Substitutions in a minibinder against a Burkholderiales DUF6389 family protein

The target was a DUF6389 family protein from Burkholderiales: MPGGALVRYACAMTKQDYQDALRRVLDAHTEAALRKLAGVFPRLPEKAREIQFGIFPDQGGEGTFSVVIGLDGPDLYVLNKAIDEHRGLFDVVHGENGVSPAVPLFSREPAFCVQDAIADVAADWIEALWELGGRGVSPLPALVYADEDYGTRMPRLLPTN

The starting minibinder was: MAKKREYEYYETIEFEIEFDGDRILVEINIFKNESGTKYKASYRVYNLESSGIPILAGPLDRLSEEMKEKILKYLEENGREKVIELLR

This is the structural model for those sequences.
């Protein structure tokens, strides 16, 4: 069975219209993401050296993606296991009735790279989260990156003070 | 355009390993250029006993030696030596 087109057809949407709509979905999840971020700081292992927000768009450009908190330092798997319950800030997954959360539609052959658009909007959202709950609180430096070098302005350093 | 992507998604290799008492899904994504003459690979790691979100993606040398050795051993045992070269 073919994997199917999981993207529902929509009238031509500009990159900006897509990104504005996606930002509104992300904004609706801000308070939950802030609770996750707040849970990270008291759980930082001594060997953690940097907080890294990762953006992971679907490689096929289907519009799903994850935003996660990661820790850099020695022994990355064990290090990140310490914050495992708090790492997932936003996750778009396929369900029986489409994707959840419901993110904006785009055309079957968009005039823009969907993964880049996602990475840029998610990074802007992460910067906003950091201003609300990271800056002045975090004992570690932090940055934003996207998988596979998606996005137009990566990595982004986040201010600590 | 400021950037045109040189590589496009080609195929995924998935397998499980055991590490630190956890079941871990390793997902290796392979990309190729338009002409099919060059390849690159990257990986993501997921803890199957938790949220299923990626723990990390990036260069293989960011993993502990034990975890790296398990991944490379699987690839060797399954005839994927060229993928090993791409991950280095």
């Amino acid at each position: 069975m073919p994997g199917g087109a999981l993207v529902r057809y929509a009238c031509a949407m500009t990159k900006q219209d897509y990104q504005d709509a996606l930002r509104r979905v992300l904004d609706a999840h801000t308070e939950a993401a802030l609770r996750k971020l707040a849970g990270v700081f008291p759980r930082l292992p001594e060997k953690a050296r940097e907080i890294q927000f990762g953006i992971f768009p679907d490689q096929g450009g289907e519009g799903t993606f994850s935003v996660v908190i990661g820790l850099d330092g020695p022994d990355l798997y064990v290090l990140n296991k310490a914050i495992d319950e708090h790492r997932g800030l936003f996750d778009v997954v396929h369900g029986e009735n489409g994707v959840s959360p419901a993110v904006p539609l785009f055309s079957r052959e968009p005039a823009f790279c969907v993964q880049d658009a996602i990475a840029d909007v998610a990074a802007d959202w992460i910067e906003a989260l950091w201003e609300l709950g990271g800056r002045g609180v975090s004992p570690l430096p932090a940055l934003v990156y996207a998988d596979e070098d998606y996005g137009t302005r990566m990595p982004r350093l986040l201010p600590t003070n | 355009m400021a950037k045109k992507r040189e590589y496009e998604y080609y195929e995924t290799i998935e397998f499980e390993i055991e590490f630190d008492g956890d079941r871990i899904l390793v997902e290796i994504n392979i990309f190729k250029n338009e002409s099919g003459t060059k390849y690159k690979a990257s990986y993501r790691v997921y803890n199957l006993e938790s949220s299923g979100i990626p723990i990390l993606a990036g260069p293989l040398d960011r993993l502990s030696e034990e975890m790296k050795e398990k991944i490379l051993k699987y690839l060797e045992e399954n005839g994927r030596e060229k993928v090993i070269e791409l991950l280095r």

All structures and substitution effects described here were computed by prediction, and none was measured.

The first variant, D22E/L56F, lowered predicted affinity relative to the start. Binder D22, in strand 2, had hydrogen-bonded to target Y77 and formed a salt bridge with target K81, while binder L56, in strand 4, only grazed target L76. The variant could not be placed reliably, leaving the cause unclear.

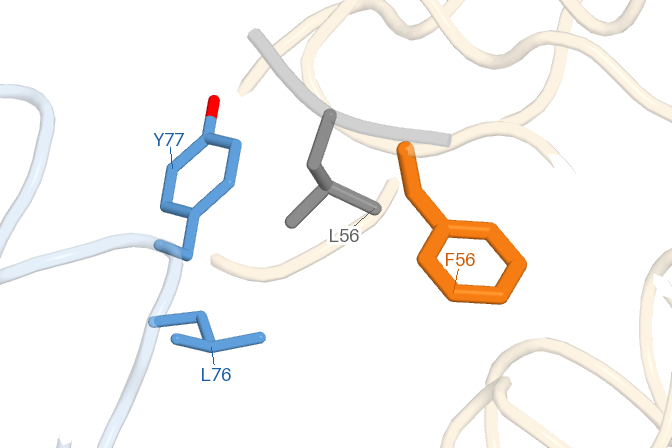
L56F beside target L76 and Y77, with the old side chain gray, the new one orange and target residues blue. These views use one predicted model apiece and draw its polar contacts as dashes; the text goes by what most predictions agree on, which may be fewer bonds.

F19Y/I55V was predicted to boost binding and became the running best. In strand 1, binder F19 had rested against target Y77 and V78; tyrosine kept the Y77 contact and hydrogen-bonded to target D75. In strand 4, binder V55 still touched target Y77, left N80 and gained a backbone hydrogen bond to target R87. Either new bond may have helped.

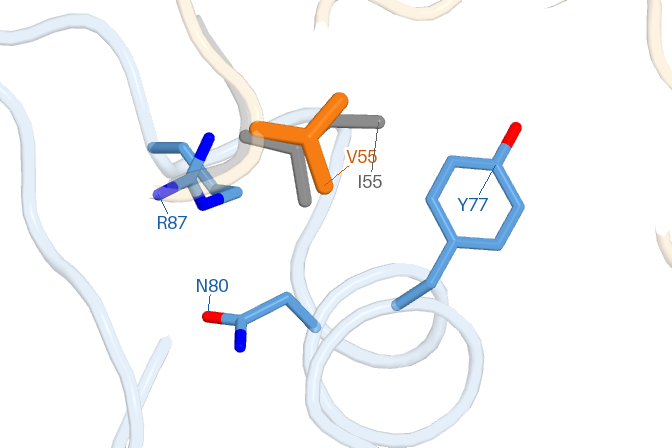
I55V with target Y77, N80 and R87.

With D22K/F31L, predicted affinity fell sharply, and no dependable pose emerged. Lysine put a positive charge where the binder had paired with target K81, a plausible repulsion. However, binder F31 in strand 2, which had lain against target Q59 and E148, changed too.

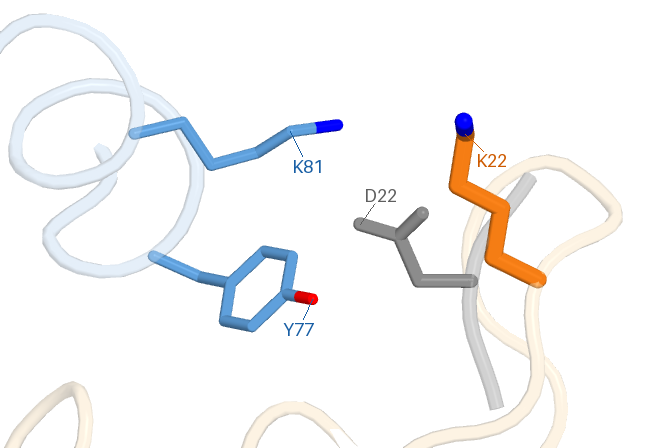
D22K overlaid on the earlier pose, near target Y77 and K81.

P54E/S64Y was strongly disfavored by the calculation, and its placement was uncertain. In the binder's loops, P54 had contacted target F56 and R87, and S64 had sat against target D75. A carboxylate may suit the aromatic F56 poorly, or tyrosine may have been too bulky beside D75.

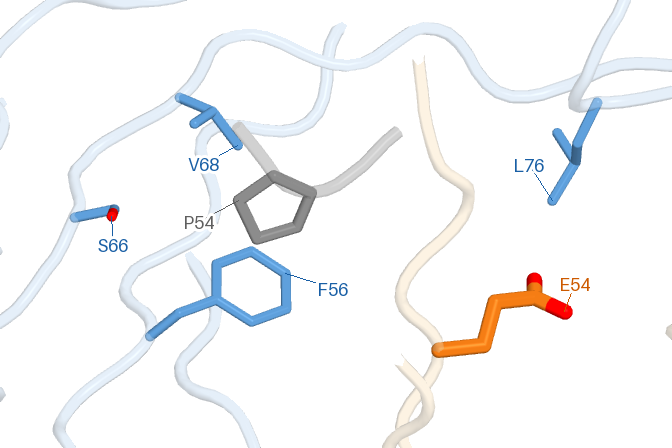
P54E overlaid on the earlier pose, near target F56, S66, V68 and L76.

R5E/D22L made the modelled interaction much weaker, with no reliable pose. Binder loop residue R5 had formed a salt bridge with target D116 and contacted target D149 and Y150. Glutamate would probably be repelled by this acidic patch, and leucine could not reproduce the polar bonds of binder D22.

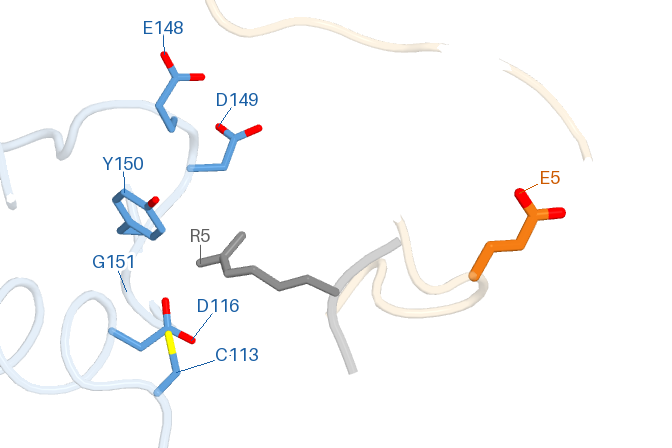
R5E overlaid on the earlier pose, near target D116, E148, D149 and Y150.

L56A/S64D raised predicted affinity and was carried forward. Binder A56 kept contact with target L76 but gave up Y77. Where serine had only touched target D75, binder D64 hydrogen-bonded to the backbone of target L76, Y77 and V78. Aspartate suits the exposed amides at the start of a helix, which may have outweighed the like charge of D75, although the alanine could also have contributed. Binder Y19 lost its bond to target D75.

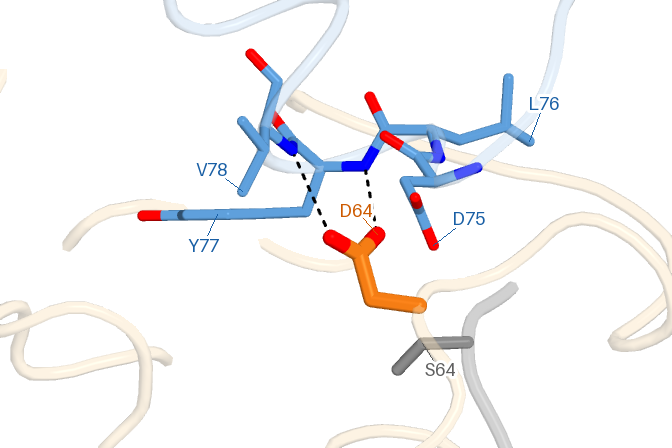
S64D with target D75, L76, Y77 and V78.

Y19L/P54Y left predicted affinity about level and was not kept. Binder L19 touched target Y77 but no longer V78, while binder Y54 added packing against target F56 and V68 and retained the backbone bond to R87. Binder D20 lost its bonds to target K81, so gains and losses may have cancelled.

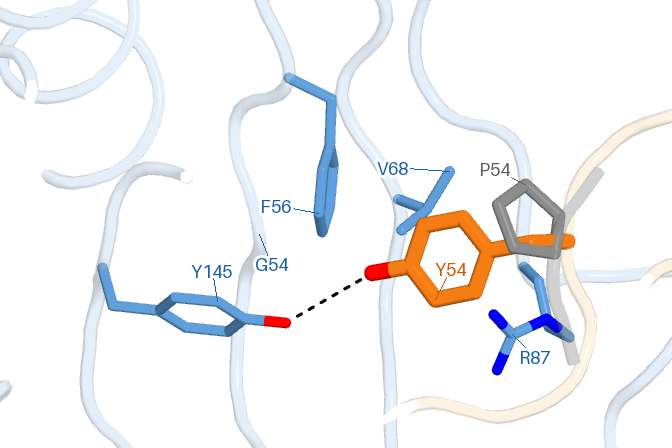
P54Y with target F56, V68, R87 and Y145.

S50G/I53F was favored by the calculation and became the running best. In this binder loop, I53 had touched only target V68; phenylalanine also reached target G88 and D91, and its backbone bonded to target R87. Glycine gave up the hydrogen bond from binder S50 to target D84, but neighboring binder S51 took over that partner. Which change mattered could not be separated.

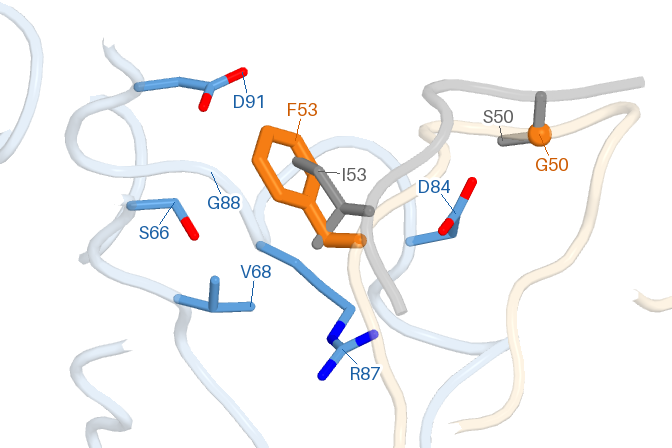
I53F and S50G with target V68, D84, R87, G88 and D91.

V55M/A57G made little difference to predicted binding and was set aside. In strand 4, binder V55 had lain against target L76 and N80; the longer methionine reached target Y77, K81 and D84, with a backbone bond to N80. Binder position 57 only brushed target L76 before and after.

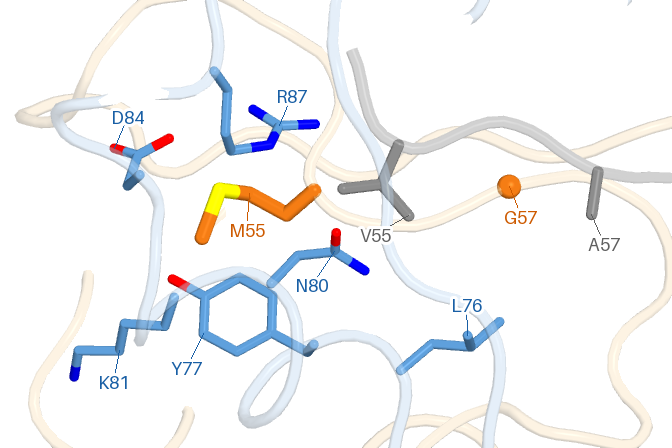
V55M and A57G with target L76, Y77, N80, K81 and D84.

I30L/V55M likewise left the modelled interaction about as strong as in the running best. Binder position 30, in strand 2, had no lasting target contact with either side chain, and methionine repeated its previous contacts. Together, the two variants suggested that binder position 55 accepted a longer nonpolar side chain without profiting from it.

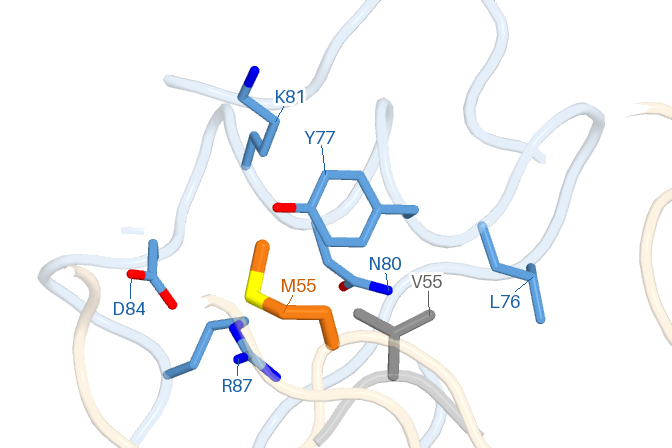
V55M with target L76, Y77, N80, K81 and D84.

D64P/Y74F was predicted to diminish binding greatly. Proline lost all the contacts of binder D64, including its bonds to the backbone of target Y77 and V78, and binder R62 lost its salt bridge to target D72. Binder position 74, in the helix, made no steady target contact either way, so proline was the likelier cause.

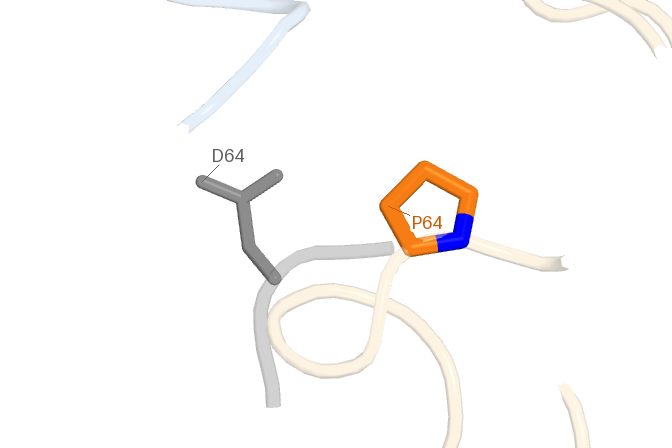
D64P with the old binder overlaid on the new pose and no target residue close enough to draw.

Predicted affinity also fell steeply with D22L/D64N. Binder L22 still touched target Y77 but lost the hydrogen bond to it and the salt bridge to target K81. Binder N64, though similar to aspartate in shape, held no stable contact. Negative charge may therefore have mattered at either site or both.

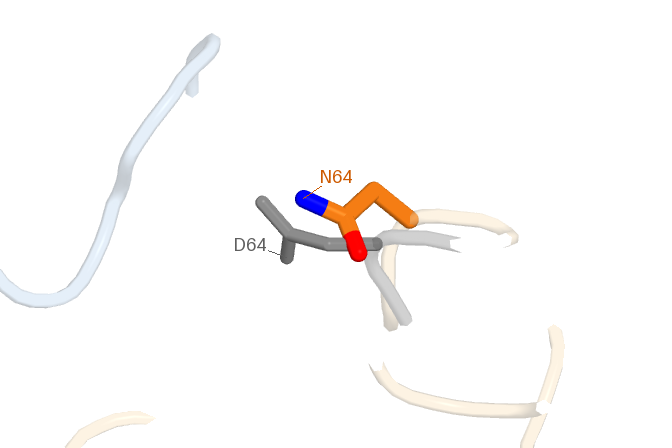
D64N with the old binder overlaid on the new pose and no target residue within drawing range.

S42E/F53G was roughly neutral in the calculation and was not adopted. In strand 3, binder S42 had hydrogen-bonded to target E148; glutamate still touched it but sat near the like charges of target D147 and E148. Binder G53 kept only the backbone bond to target R87, and binder S51 lost its bonds to target D84. The contacts did not explain why this cost so little, and the result cast doubt on the importance of the phenyl ring.

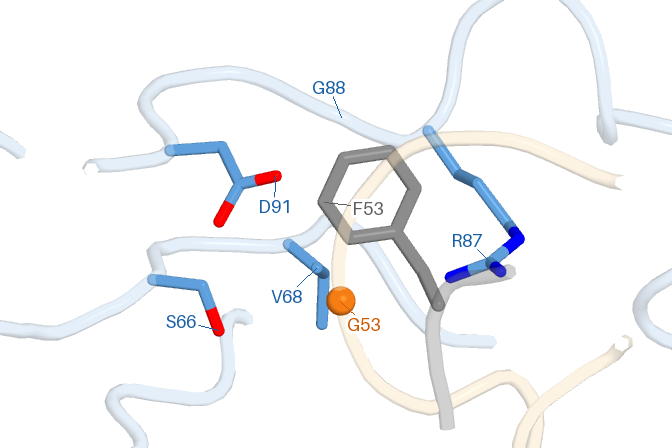
F53G with target V68, R87, G88 and D91.

K3R/R62E weakened the modelled interaction. Near the binder's N terminus, arginine exchanged lysine's salt bridge with target D149 for one with target D116. Binder loop residue R62 had paired with target D72 and held target L76 through packing and a backbone bond, and glutamate kept none of this. The charge reversal seemed the more probable cause, though it was not tested alone.

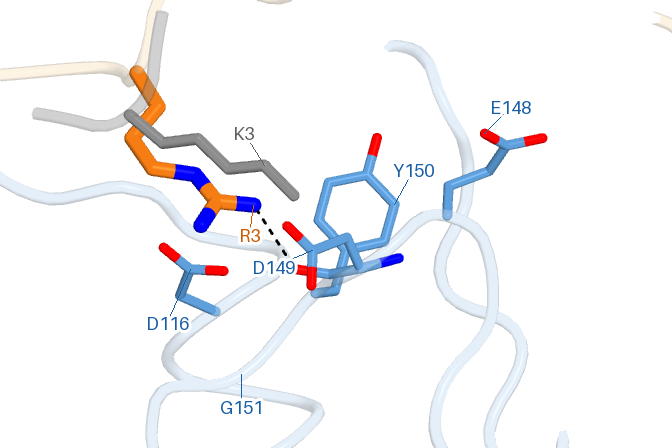
K3R with the old binder overlaid on the new pose, near target D116, D149 and G151.

The calculation heavily disfavored D22E/L63A. Binder E22 retained the bonds to target Y77 and K81 but no longer packed against Y77. Binder loop residue L63 had only skimmed target D75, L76 and Y77; alanine lost that touch, and binder R62 lost its backbone bond to target L76. These modest changes did not fully explain so large a drop.

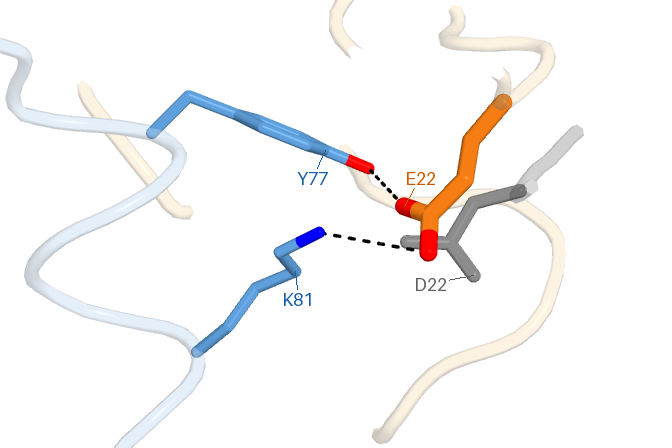
D22E with target Y77 and K81.

With R44K/L63I, predicted affinity held about steady, and the running best stood. In strand 3, binder K44 preserved arginine's salt bridge to target D147 and added contact with target F56, suggesting that either cation could serve. Binder I63 made no persistent contact, so leucine's light touch on the target appeared dispensable.

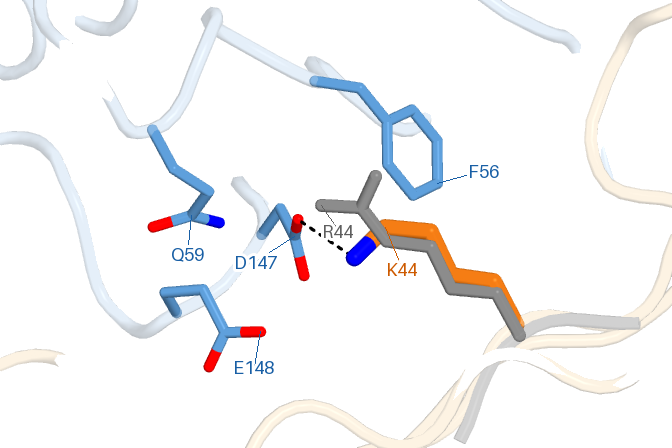
R44K with target F56, Q59, D147 and E148.

The overall best design carried F19Y/S50G/I53F/I55V/L56A/S64D and was predicted, with a confidently modelled interface, to bind far better than the start: MAKKREYEYYETIEFEIEYDGDRILVEINIFKNESGTKYKASYRVYNLEGSGFPVAAGPLDRLDEEMKEKILKYLEENGREKVIELLR

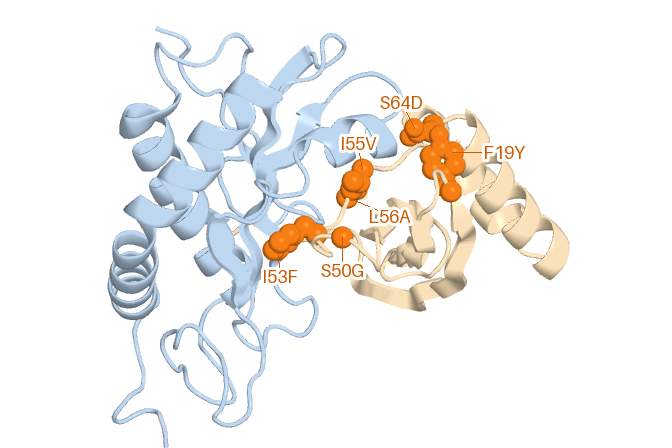
The final complex, with the target pale blue, the binder pale orange and side chains that differ from the start as orange spheres.

Overall, the predictions favored a binder that surrounded target L76, Y77 and V78. Binder Y19, I24, V55 and M67 supplied aromatic or aliphatic packing there, aspartate at binder 64 bonded to the helix backbone, aspartate at binder 22 engaged target Y77 and K81, and arginine at binder 62 paired with target D72. Positive side chains at binder 3, 5 and 44 complemented target D149, D116 and D147. Binder positions 53 to 55, which bonded partly through their backbone, tolerated different sizes of uncharged side chain.

The calculations argued against replacing binder D22 or D64, even with close relatives, and against glutamate at binder 5, 54 or 62. Because substitutions always came in pairs, each of these single-position preferences remained an inference.